User: The target is a ribosome maturation factor RimM PRC barrel domain-containing protein from unclassified Lachnospiraceae, possibly just one domain: MIGMHVFTEDGTEFGTLRDVLETGANDVYIIDTTDGKEVLVPAIKQCILNVDIEEQKMTIHLLEGLV

The starting antibody Fv, numbered sequentially along each chain, is: VH: EVQLVQSGAEVKKPGSSVKVSCKASGYTGRIMPIHWVRQAPGQSLEWIGYIILNIDIKDYNQKFKNRATLTVDNPTNTAYMELSSLRSEDTAFYYCVNLIKDEDYWGQGTLVTVSS VL: DIQLTQSPSTLSASVGDRVTITCRASESISEENYSFLTWFQQKPGKAPKLLMYATSNLGSGVPSRFSGSGSGTEFTLTISSLQPDDFATYYCQQESLLLWSFGQGTKVEVK

Structure prediction before any mutation:
């Protein structure tokens, strides 16, 4: 999964998955955005819409307040 | 199994700084979040902030943001918490903590005493 | 910033009593808010120990007399039949994207 390309649900490239973090809550995806920032995205079904292993693509929904 | 071992007790004067270390061992993952929590004698737990080993991402409780500095030395798997401009109210046990779902690992605690 | 308030602050009880501790949050705690409620137990002179995670799940090795429930802004920890080992201070804790908050604690002491 690390290095996977991350897109928002409208098809816009958002960034690249840098790492996956285990926490006391849900897992957290650490994403390096295309504009050079770091964003933490919760690995929950509401946020992680699709993971395509063959294409190395992930589609996410950004909850209000995450970006 | 994960173990967190902290540096020894410190006695400090007001206005000085203290730096507490937390060495992680038995960890096999790529990255590990280390939280810092303090507790004044007979008082409640208070969260200071977190830092992630091997990736150096961190954040702070706003209360401590101007006085606390979290750092890591990744080759030694050691996290550090530095607190500056010490006051008597900073006298507390300081813990490093890793929490993943149903498992928690706490350092043994470091007593920092601030007195004139 | 989610603030957690526990009640009562201190509770006197006897072995065998049913004990209920309340934790109230200033904002809703839910998976949709990527926020989770945890309970810790702490005995004098020791570090806290995980008791419950994700509201109602027992931590490793925790006896089944402990149970947790709640949603939204109100959560409870219940001890169905208090044992001598259960006299301790209990803290609720919230985590959201690695940010933590603690309740002020509830001390359960012998009557």
């Amino acid at each position: 999964m690390i290095g996977m390309h991350v897109f928002t649900e409208d098809g816009t490239e958002f960034g690249t998955l840098r790492d996956v973090l285990e926490t006391g809550a849900n897992d957290v995806y650490i994403i390096d955005t295309t504009d050079g920032k770091e964003v933490l995205v919760p690995a929950i079904k509401q946020c992680i819409l699709n993971v395509d292993i063959e294409e190395q693509k992930m589609t996410i929904h950004l909850l209000e307040g995450l970006v | 199994e994960v173990q967190l071992v902290q540096s020894g007790a410190e006695v400090k004067k007001p206005g000085s700084s203290v730096k507490v270390s937390c060495k992680a061992s038995g960890y096999t993952g790529r990255i590990m979040p280390i939280h810092w929590v303090r507790q004044a004698p007979g008082q409640s737990l208070e969260w200071i902030g977190y830092i992630i080993l091997n990736i150096d991402i961190k954040d702070y409780n706003q209360k401590f943001k101007n006085r606390a500095t979290l750092t890591v030395d990744n080759p030694t798997n050691t996290a550090y918490m530095e607190l500056s401009s010490l006051r008597s109210e900073d006298t507390a046990f300081y813990y490093c903590v890793n929490l993943i779902k149903d498992e928690d690992y706490w350092g043994q605690g470091t007593l920092v005493t601030v007195s004139s | 910033d989610i603030q957690l308030t526990q009640s009562p602050s201190t509770l006197s009880a006897s072995v065998g009593d049913r004990v209920t501790i309340t934790c109230r949050a200033s904002e809703s705690i839910s998976e949709e808010n990527y926020s989770f409620l945890t309970w810790f137990q702490q005995k004098p002179g020791k570090a806290p120990k995980l008791l419950m995670y994700a509201t109602s799940n027992l931590g490793s090795g925790v006896p089944s007399r402990f149970s947790g429930s709640g949603s939204g802004t109100e959560f409870t920890l219940t001890i169905s039949s208090l044992q001598p080992d259960d006299f301790a201070t209990y803290y609720c804790q919230q985590e959201s994207l690695l940010l933590w908050s603690f309740g002020q604690g509830t001390k359960v002491e012998v009557k």

Where does it sit?

Reply: It is modelled against target strands bearing Asp19, Leu21, Val28 and Ile30, the Glu22 to Asn26 loop, and the surface around Pro42. Every structure, gain, loss and tie here is computed, not measured.

User: What does light-chain Leu97Asn do?

Reply: This CDR-L3 leucine rests on target Val28 and Pro42. The variant comes out behind in the prediction. Asparagine hydrogen-bonds to the target's Leu40 backbone, which apparently cannot repay the lost nonpolar packing.

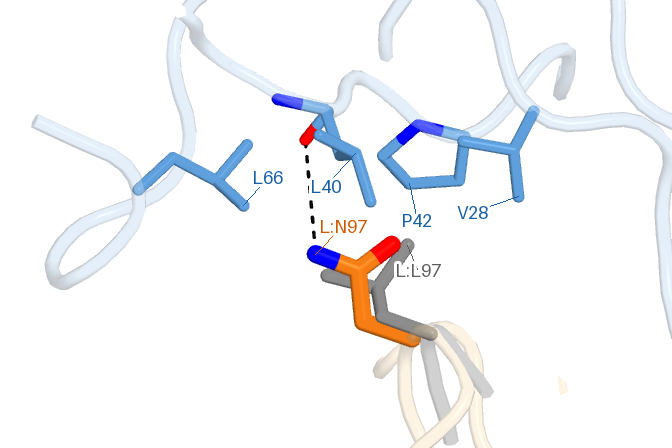
Light-chain Leu97Asn, old side chain gray and new orange, with target Val28, Leu40 and Pro42 in blue. Each close-up shows one of several predicted models, with close polar atoms joined by dashes; the text counts only contacts that most of the models share.

User: And heavy-chain Arg30Thr?

Reply: In CDR-H1, Arg30 forms a salt bridge with target Asp19 and touches Ile2. The replacement is expected to hurt. Threonine only grazes Asp19, probably lacking the reach and charge to hold it.

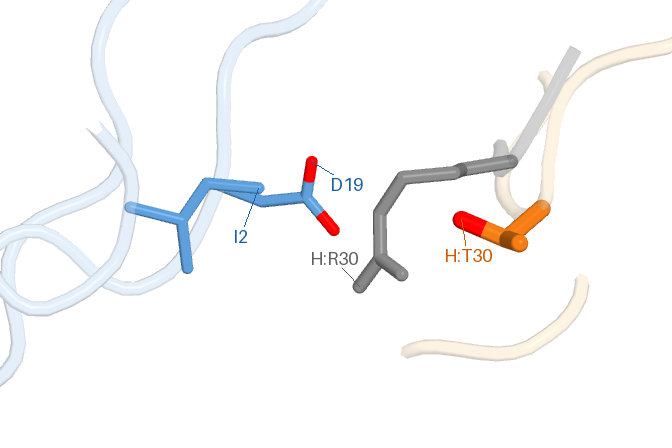
Heavy-chain Arg30Thr beside target Ile2 and Asp19.

User: What about heavy-chain Arg30Lys with Met32Leu?

Reply: Unlike Arg30, nearby Met32 has no lasting target contact. The pair gives a predicted loss. Neither new residue engages the target consistently, so positive charge alone may be insufficient, though the two effects cannot be separated.

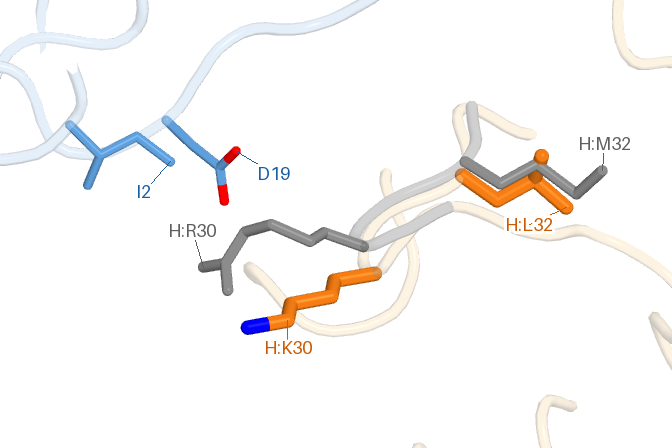
Heavy-chain Arg30Lys and Met32Leu with target Ile2 and Asp19.

User: How does heavy-chain Lys101His fare?

Reply: This CDR-H3 lysine bonds backbone to backbone with target Thr23. The variant falls behind in the prediction, leaving the starting design as the baseline. Histidine keeps that hydrogen bond and adds one to target Asp27, so its contacts do not explain the result.

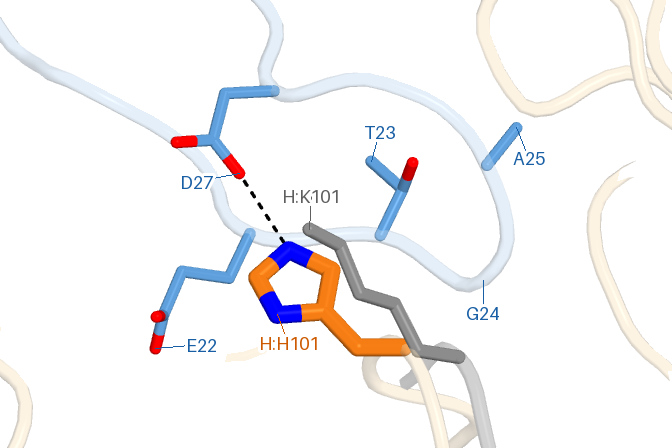
Heavy-chain Lys101His near target Thr23 and Asp27.

User: Suppose heavy-chain Ile55Val comes with light-chain Tyr34Gly?

Reply: Ile55, in CDR-H2, touches target Arg18 and Ile30; Tyr34, in CDR-L1, lies against target Pro42, Leu63 and Leu66. This variant comes out ahead in the prediction and becomes the baseline. Valine retains Ile30, while glycine merely skims target Ala25, Asn26 and Ile44. Light-chain Asn33 gains a hydrogen bond to target Gln46, and heavy-chain Ile57 and light-chain Leu97 reach target Leu40. Less bulk may let the loops settle, but this pairing cannot assign the credit.

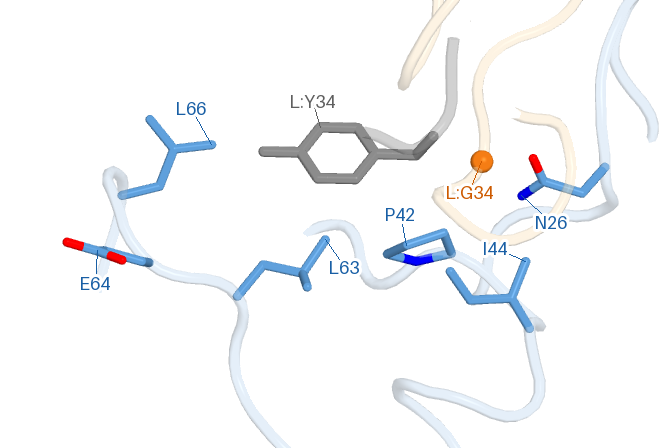
Light-chain Tyr34Gly among target Asn26, Pro42, Ile44, Leu63 and Leu66.

User: What happens with heavy-chain Ile31Ser?

Reply: The CDR-H1 isoleucine contacts target Asp19 and Leu21. Serine brings a predicted gain and joins the baseline. Its side chain and backbone both hydrogen-bond to Asp19, and heavy-chain Asn54 gains a backbone hydrogen bond to target Arg18. A smaller residue plausibly allows a closer approach to this strand.

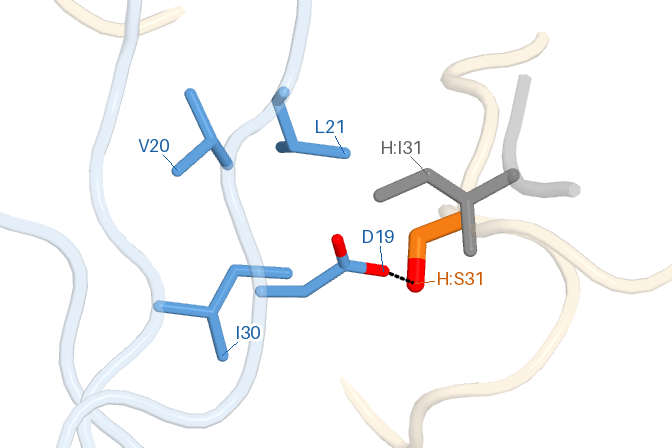
Heavy-chain Ile31Ser beside target Asp19 and Leu21.

User: And heavy-chain Ile57Leu?

Reply: Ile57, in CDR-H2, now leans on target Glu38 and Leu40. The prediction is about level, so isoleucine stays. Leucine makes the same contacts, suggesting either shape fits.

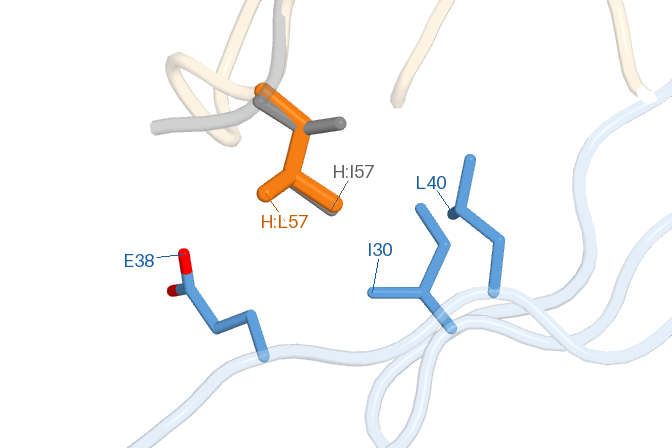
Heavy-chain Ile57Leu with target Ile30, Glu38 and Leu40.

User: What about heavy-chain Ser31Ala?

Reply: Serine holds target Asp19 through both hydroxyl and backbone. The result is a predicted near tie, and serine remains. Alanine keeps just the backbone bond, implying that smallness matters more than the hydroxyl.

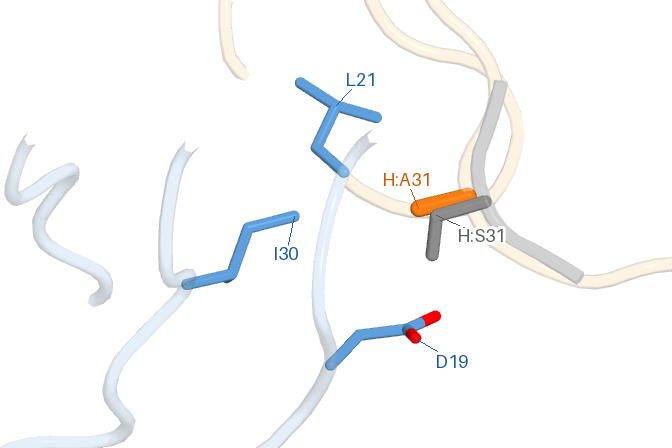
Heavy-chain Ser31Ala near target Asp19 and Leu21.

User: How does heavy-chain Ile100Thr do?

Reply: This CDR-H3 isoleucine sits against target Glu22. The replacement is expected to help and enters the baseline. Threonine touches the same residue, so the contacts offer no clear explanation; a smaller, polar group may suit that charged neighbor.

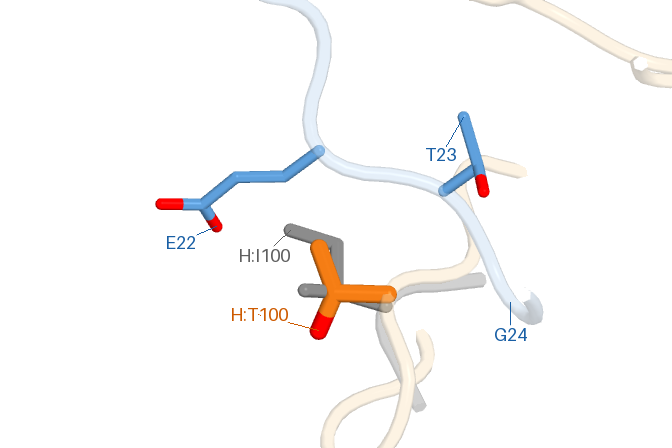
Heavy-chain Ile100Thr alongside target Glu22, Thr23 and Gly24.

User: And light-chain Gly34Leu?

Reply: Glycine only brushes target Ala25, Asn26 and Ile44. The predicted loss is large. Leucine presses against target Pro42 and Ile44, yet its bulk may keep the loop from seating well.

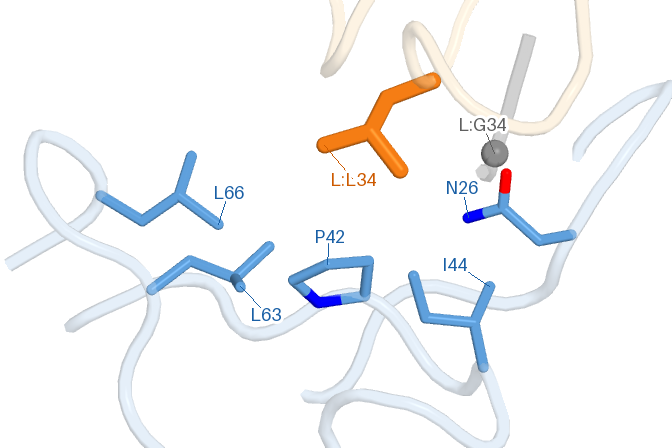
Light-chain Gly34Leu near target Pro42 and Ile44.

User: What does heavy-chain Ser31Gln do?

Reply: Serine nestles against target Asp19 and hydrogen-bonds to it. Glutamine comes out behind in the prediction. It touches target Asp19 and Ile30 without those bonds, probably being too large to let the backbone approach.

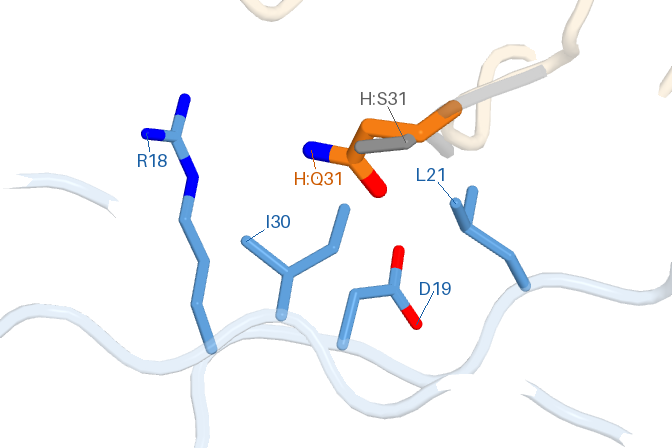
Heavy-chain Ser31Gln with target Asp19 and Ile30.

User: What about heavy-chain Ile52Glu plus light-chain Leu97Phe?

Reply: Ile52, in CDR-H2, covers target Leu21 and Leu40, while Leu97 covers target Val28 and Pro42. Together the replacements are expected to hurt badly. Glutamate retains only Leu21; phenylalanine keeps its predecessor's contacts and adds target Leu40 and Leu66. A charge on a nonpolar patch is a plausible cause, though this variant alone cannot establish that.

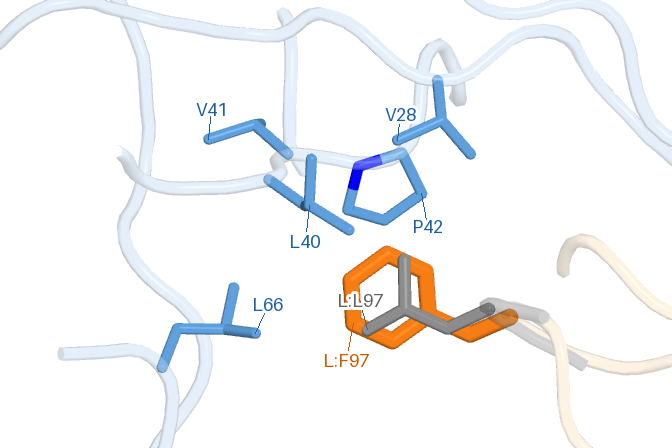
Light-chain Leu97Phe among target Val28, Leu40, Pro42 and Leu66.

User: And heavy-chain Ser31Val with Ile57Val?

Reply: Ser31 bonds to target Asp19, and Ile57 meets target Glu38 and Leu40. This is a predicted loss. Val31 touches target Asp19 and Leu21 without hydrogen bonds, and Val57 loses Glu38. Either could be responsible.

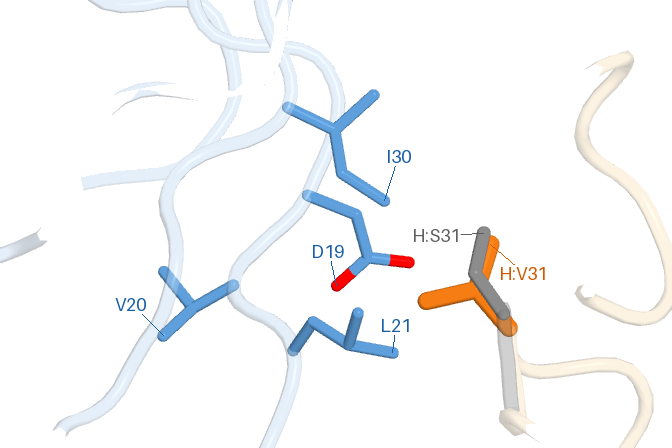
Heavy-chain Ser31Val beside target Asp19 and Leu21.

User: What happens with light-chain Gly34Tyr?

Reply: This restores the original residue where glycine skims target Ala25, Asn26 and Ile44. It lands behind the baseline in the prediction. Tyrosine regains target Pro42 and Leu63, but as with leucine, bulk seems costly. Removing it therefore probably contributes to the earlier paired gain.

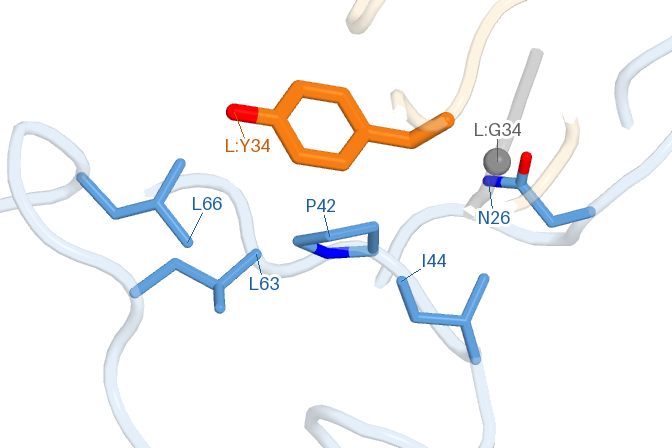
Light-chain Gly34Tyr near target Pro42 and Leu63.

User: And light-chain Leu97Phe alone?

Reply: Leucine rests on target Val28 and Pro42. Little change is predicted, so it stays. Phenylalanine again adds target Leu40 and Leu66, and the patch appears to accept either nonpolar residue. That points to heavy-chain Ile52Glu as the main liability in their pairing.

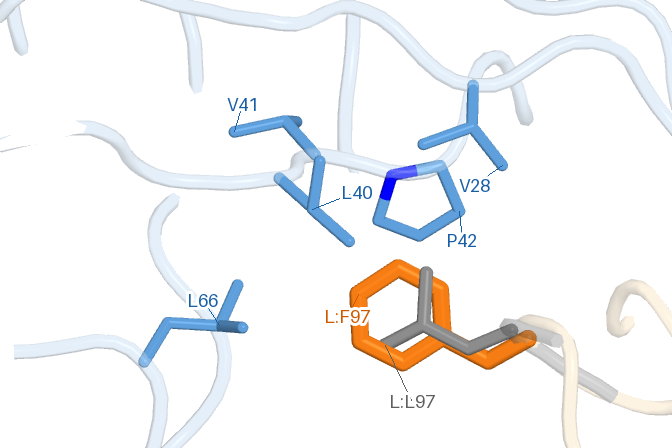
Light-chain Leu97Phe with target Val28, Leu40, Pro42 and Leu66.

User: How about light-chain Asn33Tyr?

Reply: This CDR-L1 asparagine now makes only glancing contact with target Ile44 and Gln46. The variant roughly ties in the prediction and is not kept. Tyrosine lies against Gln46, a contact that apparently adds little.

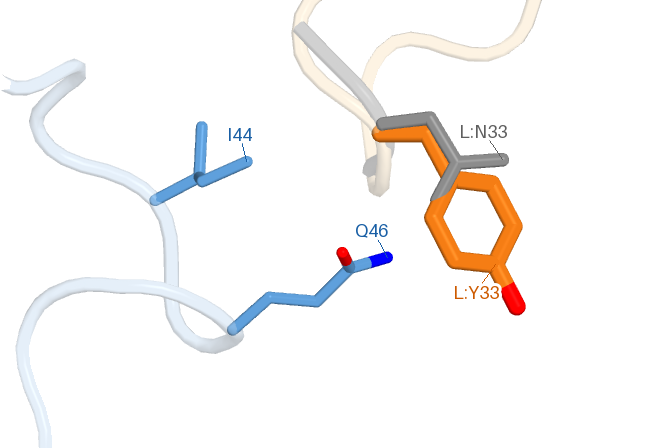
Light-chain Asn33Tyr beside target Ile44 and Gln46.

User: Which design is best overall?

Reply: The baseline carrying heavy-chain Ile31Ser, Ile55Val and Ile100Thr with light-chain Tyr34Gly comes out far ahead of the start in the prediction, with a confidently modelled interface: VH: EVQLVQSGAEVKKPGSSVKVSCKASGYTGRSMPIHWVRQAPGQSLEWIGYIILNVDIKDYNQKFKNRATLTVDNPTNTAYMELSSLRSEDTAFYYCVNLTKDEDYWGQGTLVTVSS VL: DIQLTQSPSTLSASVGDRVTITCRASESISEENGSFLTWFQQKPGKAPKLLMYATSNLGSGVPSRFSGSGSGTEFTLTISSLQPDDFATYYCQQESLLLWSFGQGTKVEVK

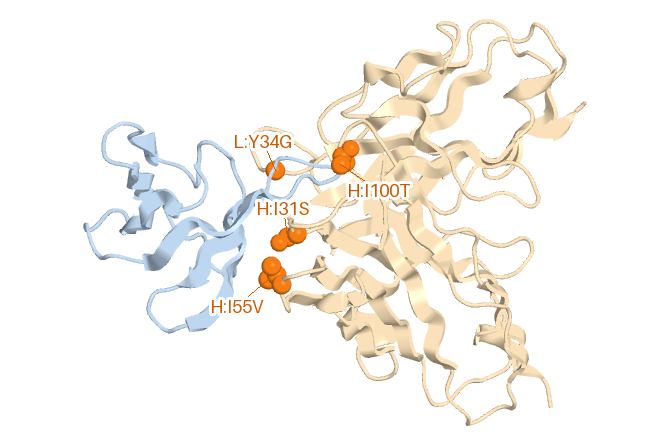
The final complex, target pale blue and binder pale orange, with side chains that differ from the start as orange spheres.

User: What does this target want from a binder?

Reply: The predictions favor nonpolar cover for its strands: heavy-chain Pro33 and Ile52 on target Leu21, heavy-chain Val55 on target Ile30, isoleucine or leucine at heavy-chain 57 on target Leu40, and leucine or phenylalanine at light-chain 97 on target Val28 and Pro42.

The target backbone at Thr23 and Gly24 takes hydrogen bonds from heavy-chain Leu99 and Lys101 and light-chain Glu95. Threonine is favored at heavy-chain 100, and arginine at heavy-chain 30, whose salt bridge is with target Glu22 in the final model.

The predictions also favor small residues: serine or alanine at heavy-chain 31, allowing a backbone bond to target Asp19, and glycine at light-chain 34. They argue against bulk at those two positions, even when it adds contacts, against polar asparagine at light-chain 97, and probably against negative charge at heavy-chain 52.